# Nanobody substitutions against a phosphoribosyltransferase domain-containing protein

The target is a phosphoribosyltransferase domain-containing protein from a Candidatus Pacearchaeota archaeon.

Target sequence: MDFPEEFIRRGQFKLHSGDLSNKLYDVNSMLTNEQWFDFIKVGIPLGDYTYVGIATAGAIIASHFKPYAMVKDKELKGEVLGRYVLIDDVCTTERSLRDAIKIIGRLPEHIFVVVDRRTSKDLGINALFEV

Starting nanobody, numbered sequentially rather than by an antibody scheme: QVQLQESGGGLVQAGGSLRLSCAASRSISYFAIMNWYRQPPGMQRELVATIYISNFKDYADSVKGRFTISRDRARNTVYLQMNSLKPEDTGVYYCNALEFSPSGSGGQEYWGQGTQVTVSS

Predicted structure:
Amino acid sequence: MDFPEEFIRRGQFKLHSGDLSNKLYDVNSMLTNEQWFDFIKVGIPLGDYTYVGIATAGAIIASHFKPYAMVKDKELKGEVLGRYVLIDDVCTTERSLRDAIKIIGRLPEHIFVVVDRRTSKDLGINALFEV
Amino acid sequence: QVQLQESGGGLVQAGGSLRLSCAASRSISYFAIMNWYRQPPGMQRELVATIYISNFKDYADSVKGRFTISRDRARNTVYLQMNSLKPEDTGVYYCNALEFSPSGSGGQEYWGQGTQVTVSS
Repeated sequence: MDFPEEFIRRGQFKLHSGDLSNKLYDVNSMLTNEQWFDFIKVGIPLGDYTYVGIATAGAIIASHFKPYAMVKDKELKGEVLGRYVLIDDVCTTERSLRDAIKIIGRLPEHIFVVVDRRTSKDLGINALFEV
Repeated sequence: QVQLQESGGGLVQAGGSLRLSCAASRSISYFAIMNWYRQPPGMQRELVATIYISNFKDYADSVKGRFTISRDRARNTVYLQMNSLKPEDTGVYYCNALEFSPSGSGGQEYWGQGTQVTVSS
């Protein structure tokens, strides 16, 4: 299944990485749709994990799983007990993921993103869509 | 209508390896979850391995470290690599897929017909 066209924003965009792109993958809008949000949740492994989301979209997704924690503004909110799953919306450069791992102080058992648009893949990431 | 066809079963001695394949008649990108189940002789069917559309993988405790699930989207095929086989792994292995549609349709579940795996002592 390809990323749904209705959530692709086309134009000229500067990504968080600083790179230019003609596409944005609007995961935030996707999360306002119940069926698409349910589909995203199916891609996340259930188990004895803390679910840690990177603000904003990653945290919204993770908050539907318990126990839950959030990384926002380079600060961990909540507790990360035992193994954890790190959740974000779109990954381009892995910077947000690496920053979160450093803040938490240990590696996650799994990393989940909605969209993987990486050009350099150093971390093992589970992605719902690869573009 | 989706068809799943398993292959790669057979007779193998304990300690050996087999690779099962599950070929789908349409793109496996339609399936949020694909599973391998097995039914040992005289027993209930049990879940062996799962692969999510996100590429997350999960395994029954009894096979963890010995079995690996994988997929090839270009060939519309899911694999189960089975290493260090034991007589307890004997059974009929079934491929299973769960279609999950964001458009609100209920998930459709599909089963293959199974492939026999026999592990001799």

All structures and binding outcomes here are computed predictions, and none has been measured.

## S54R+F56V

S54R+F56V in the binder's CDR2 is expected to lower affinity for the target. Neither this variant nor the starting design docks convincingly, so contacts cannot explain the drop. The starting design remains the parent.

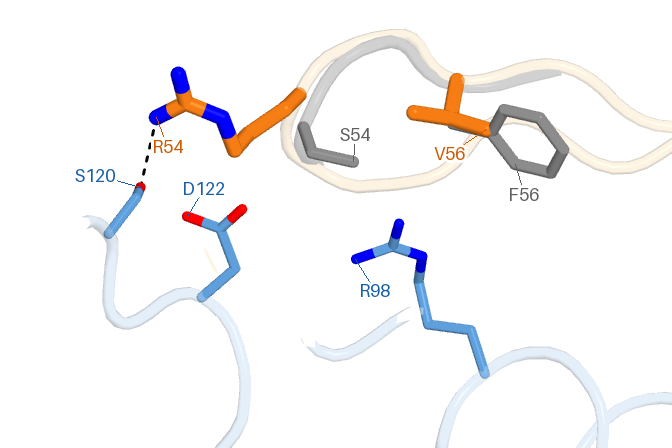
S54R+F56V near target R98, S120 and D122, with the old binder overlaid on the new pose, old side chains gray, new ones orange and target residues blue. Throughout, dashed lines are the polar contacts of just the one model drawn; a bond that most other predictions lack is treated as absent in the text.

## I53V+S54I

The I53V+S54I variant's affinity probably sinks below the parent's. It shortens one CDR2 side chain and makes its neighbor hydrophobic, but again there is no reliable binding mode to interpret. Both substitutions are dropped.

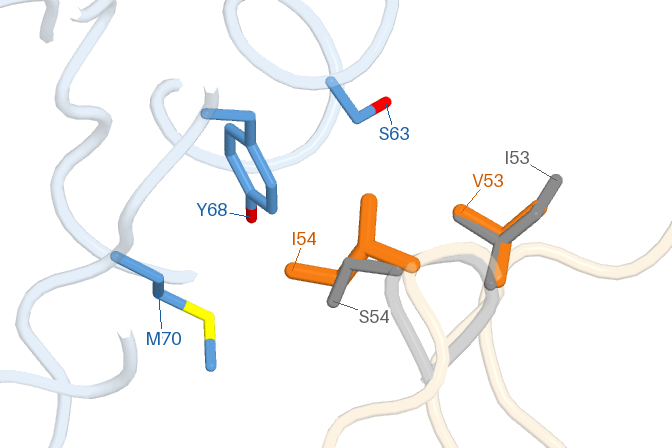
I53V+S54I near target S63, Y68 and M70, with the old binder overlaid on the new pose.

## S103Y

Against the parent, S103Y is predicted to make a much better binder. A credible complex appears, in which the new CDR3 tyrosine lies against target W36 and E6 and hydrogen-bonds to E6. Its ring offers a broad packing surface and carries a hydroxyl farther out than serine can, which plausibly anchors the loop. This variant becomes the parent.

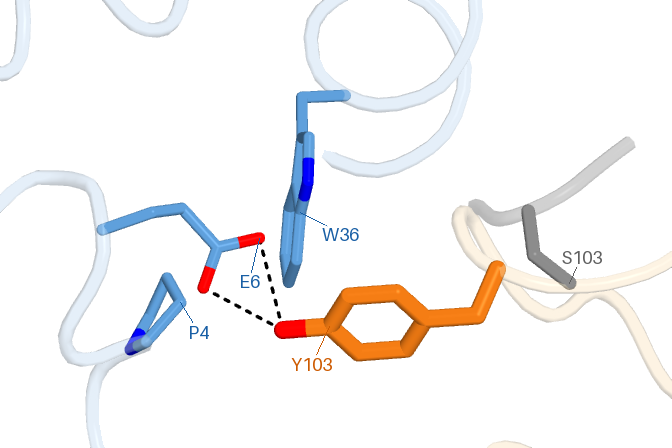
S103Y with target P4, E6 and W36.

## Y52K+G104T

Y52K+G104T is expected to raise affinity. In CDR2, Y52 rested on target P45, whereas K52 lies against G43 and hydrogen-bonds to the backbone of V42 and I44. A lysine amine suits the carbonyls typically exposed where a helix ends. CDR3 position 104 has no lasting contact either way.

Nearby packing shifts too: binder I33 replaces A32 against target V42, and binder S54 reaches target N126, while I53 and F56 lose contact with target M1 and F112, respectively. The lysine is the likelier contributor, but it is not tested alone here. Both substitutions carry forward.

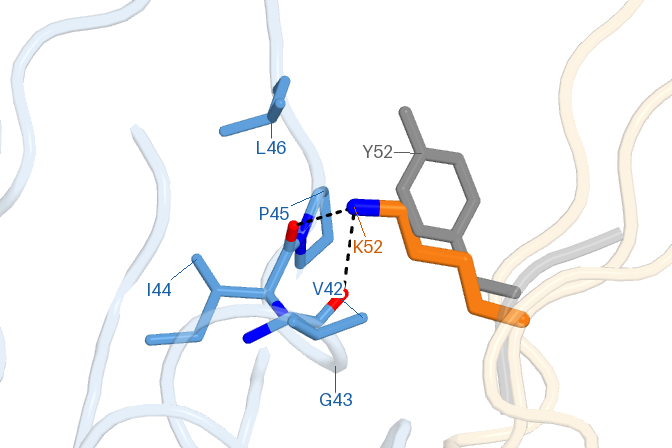
Y52K with target V42, G43, I44, P45 and L46.

## P102F

The P102F variant's affinity probably falls far below the parent's. The CDR3 proline fits against target Q35, W36 and F39. Phenylalanine keeps the first two and reaches M1 but gives up F39, and binder Y30, S54 and F100 each lose a contact. Proline's compact ring and restricted backbone may be what seats the loop, so it stays.

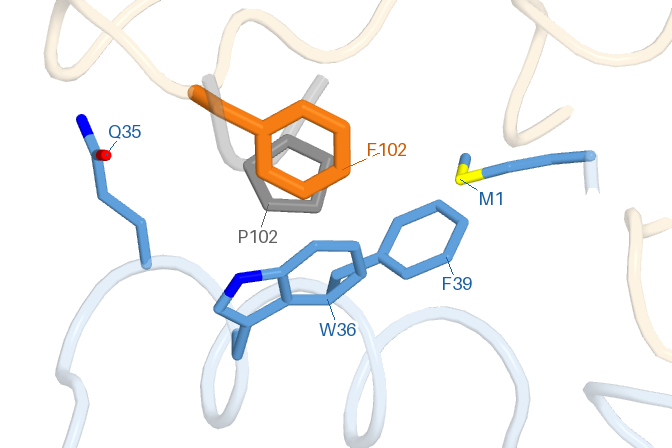
P102F with target M1, Q35, W36 and F39.

## K52A

Against the parent, K52A is predicted to make a much poorer binder. Alanine can neither reach target G43 nor donate side-chain hydrogen bonds to the V42 and I44 backbone. With only one residue changed, this is good evidence that the lysine matters, and it is retained.

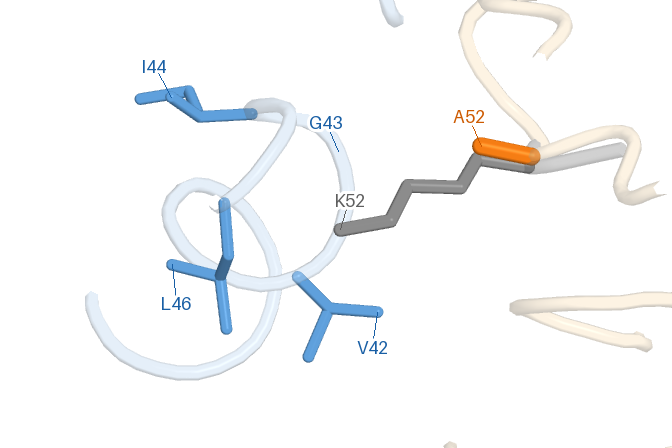
K52A with target V42, G43, I44 and L46.

## F100L

F100L is expected to leave affinity about intact. The CDR3 phenylalanine covers target D38, F39 and V42, which the smaller leucine only grazes. Binder A32 regains its contact with V42, perhaps compensating. With no clear gain, the parent keeps F100.

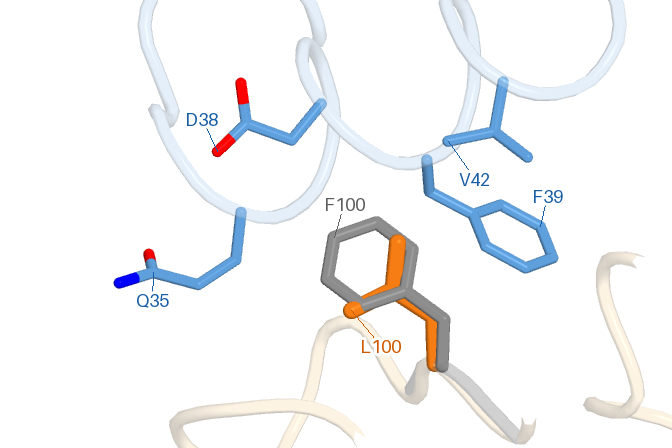
F100L with target Q35, D38, F39 and V42.

## S29L+P102I

The S29L+P102I variant's affinity probably drops far below the parent's, and the model no longer settles on a binding mode. S29 in CDR1 only brushed target M1, while P102 sat against Q35, W36 and F39. Given the P102F result, losing proline is the stronger suspect, though leucine may contribute. Neither is kept.

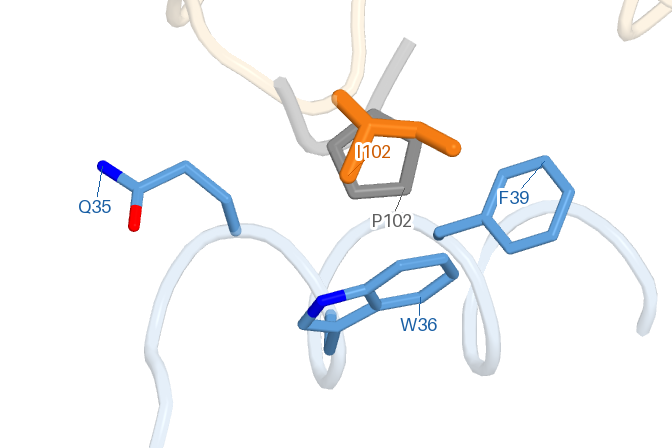
P102I with target Q35, W36 and F39.

## I33L+S54N+N55W

Against the parent, I33L+S54N+N55W is predicted to make a much poorer binder, with no dependable docking. In the parent, I33 in CDR1 touches target V42, and N55 in CDR2 skims N126. S54 nestles among target G43, F112 and N126, hydrogen-bonding to the G43 backbone and pairing its own backbone with that of A127. Larger residues at 54 and 55 could crowd this spot, but the three effects cannot be separated. All are discarded.

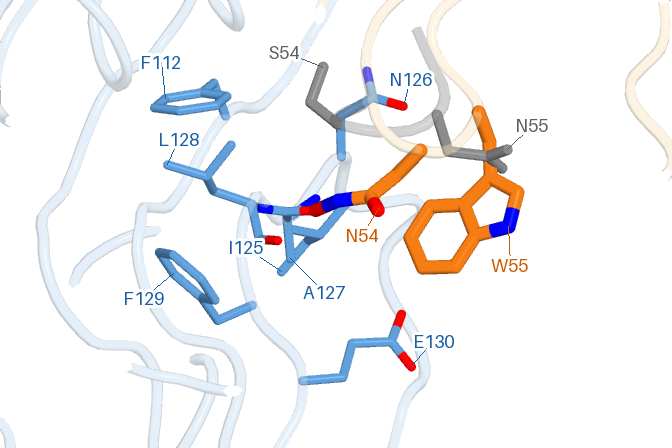
S54N+N55W with target F112 and I125 through E130.

## S54R+F100Y

S54R+F100Y is expected to lower affinity sharply, and the complex becomes uncertain. Tyrosine adds only a hydroxyl to the ring lying on target D38, F39 and V42. Arginine puts a long, charged chain where serine fitted between target G43 and F112, so it seems the more disruptive change. The parent stands.

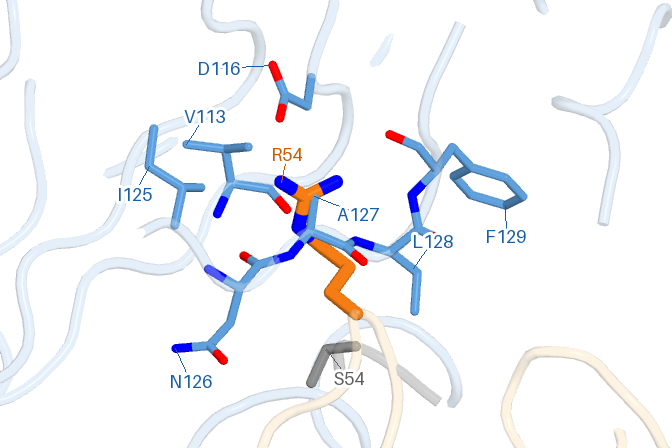
S54R with target V113, D116 and I125 through F129, with the variant overlaid on the parent's pose.

## N55S+F100Y

The N55S+F100Y variant's affinity probably stays level with the parent's. Position 55 remains at the fringe of target N126. Y100 gains a hydrogen bond to the target's Q35 backbone and keeps F39, but loses packing against D38 and V42, possibly an even trade. The pair is not adopted, although tolerance of tyrosine here points to arginine as the problem in S54R+F100Y.

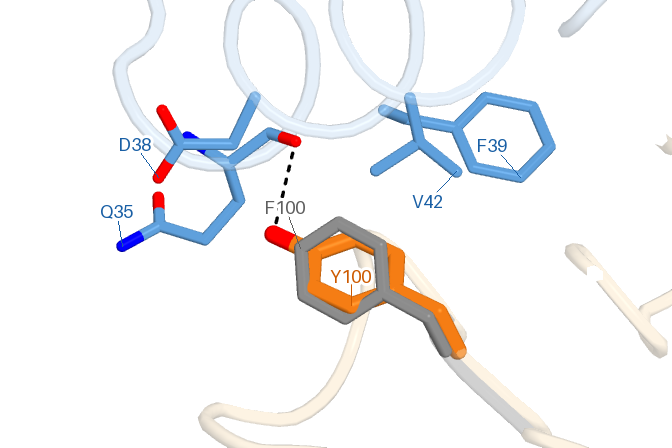
F100Y with target Q35, D38, F39 and V42.

## K52H+F56T

Against the parent, K52H+F56T is predicted to make a much poorer binder. Histidine keeps the hydrogen bond to target V42, loses the one to I44, and packs against P45 instead of G43. T56 still touches target P45 and H110, but merely rests against N126, to which F56's backbone hydrogen-bonded. Binder K64 also comes near the like-charged target R83. Any of these could cost affinity, and both substitutions are dropped.

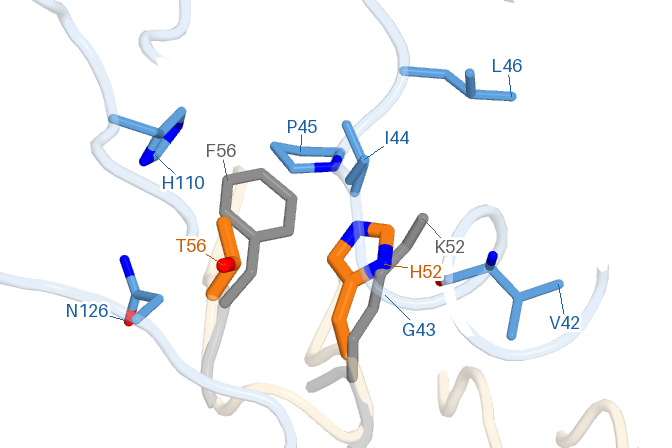
K52H+F56T with target V42 through L46, H110 and N126.

## A32V+F100Y

A32V+F100Y is expected to raise affinity. A32 in CDR1 hardly reached target V42, whereas valine's extra methyl groups meet both V42 and F39, a hydrophobic patch on the helix. Y100 gives up V42 but holds D38 and F39 and hydrogen-bonds to the Q35 backbone. Since F100Y was neutral alongside N55S, valine may supply the gain, or the two may complement each other. Both enter the parent.

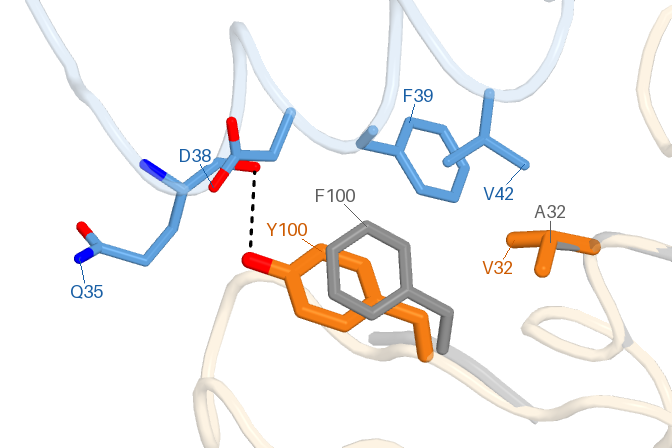
A32V+F100Y with target Q35, D38, F39 and V42.

## F56I+P102R+Y103W

The F56I+P102R+Y103W variant's affinity probably sinks far below the parent's, with no trustworthy complex left. Three contacting side chains change at once: F56 on target P45 and H110, P102 on Q35, W36 and F39, and Y103 on E6 and W36. Losing proline fits the earlier declines, but the blame cannot be assigned. None is retained.

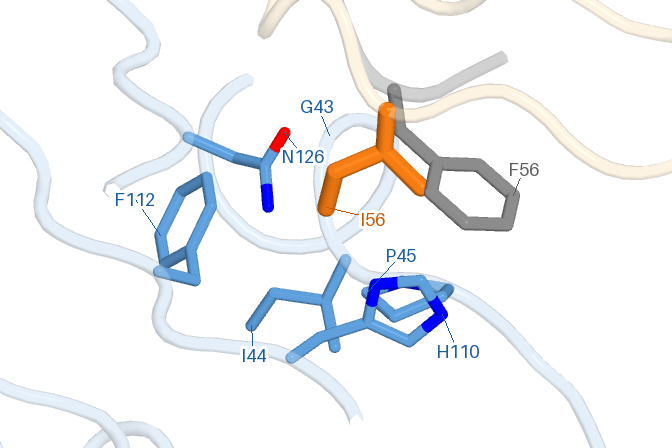
F56I with target G43, I44, P45, H110, F112 and N126.

## S29A+S54R+Y100D

Against the parent, S29A+S54R+Y100D is predicted to make a much poorer binder, again without a defined placement. S29 had little contact to lose. Arginine once more replaces the snug S54, and aspartate swaps the ring on target D38 and F39 for a negative charge that could repel D38. The set is rejected.

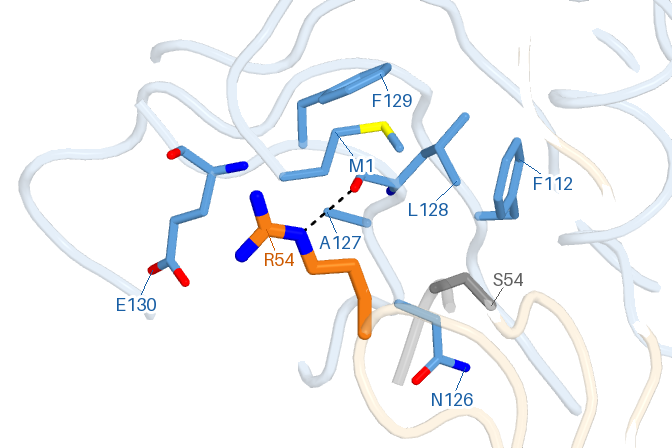
S54R with target M1, F112 and N126 through E130.

## S29D+S105G+G107S

S29D+S105G+G107S is expected to raise affinity. D29 packs against target M1, which serine only brushed. In CDR3, position 105 still skims target Q35 and position 107 stays clear of the target. Meanwhile, binder P102 loses target Q35, and Y103 loses both its packing and its hydrogen bond with E6. The contacts do not readily explain the gain, and altered loop flexibility is one possibility. All three carry forward.

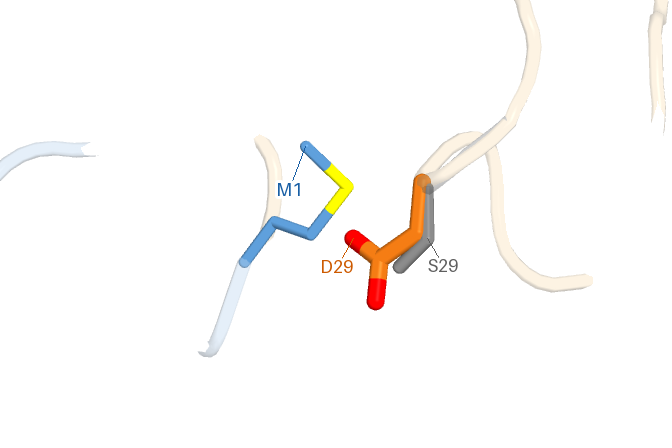
S29D with target M1.

## S54L

The S54L variant's affinity probably falls below the parent's. Leucine touches target G43, F112, N126, A127 and L128, but the hydrogen bonds to G43 and A127 disappear. Binder K52 also loses its V42 hydrogen bond and G43 packing, and binder I33 leaves V42. The added bulk seems to displace CDR2, so serine stays.

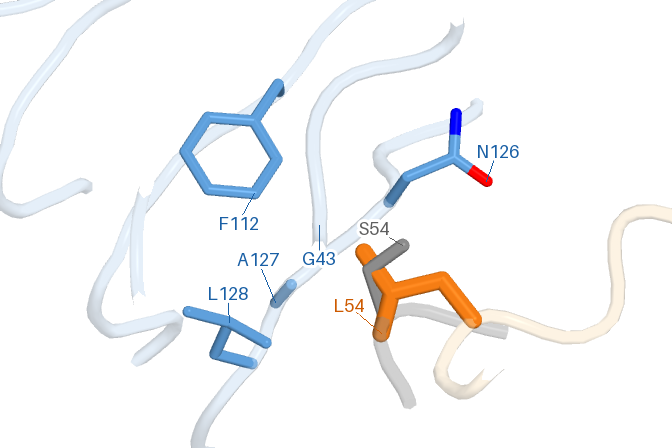
S54L with target G43, F112, N126, A127 and L128.

## What this target wants from a binder

The best design carries S29D+A32V+Y52K+F100Y+S103Y+G104T+S105G+G107S. It has a confidently modelled interface and is predicted to bind far better than the start.

Final sequence: QVQLQESGGGLVQAGGSLRLSCAASRSIDYFVIMNWYRQPPGMQRELVATIKISNFKDYADSVKGRFTISRDRARNTVYLQMNSLKPEDTGVYYCNALEYSPYTGGSQEYWGQGTQVTVSS

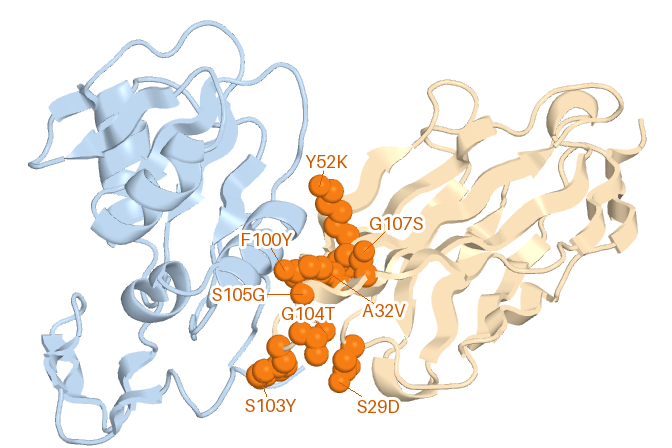
The final complex, with the target pale blue, the binder pale orange and side chains that differ from the start as orange spheres.

The predictions favor covering the target's Q35–V42 helix with rings and small hydrophobic side chains. In the binder, Y103 meets target W36, and its E6 hydrogen bond appears dispensable. Compact P102 spans W36 and F39, while V32 and I33 cover V42. Y30 and I53 add packing on target M1 and F39, though neither was tested alone. Position 100 accepts phenylalanine, leucine or, in combination, tyrosine.

Where that helix ends, the predictions favor hydrogen bonds to the target backbone: a long donor, lysine, at binder position 52 and a small polar serine at 54. Beside them, F56 covers target P45 and H110.

Avoid shortening K52, enlarging S54 or replacing P102, since every variant doing so is predicted to bind worse, albeit often with other substitutions present. An acid at binder position 100, next to target D38, also looks risky. As S54L suggests, extra packing can be a poor trade when it costs well-placed hydrogen bonds.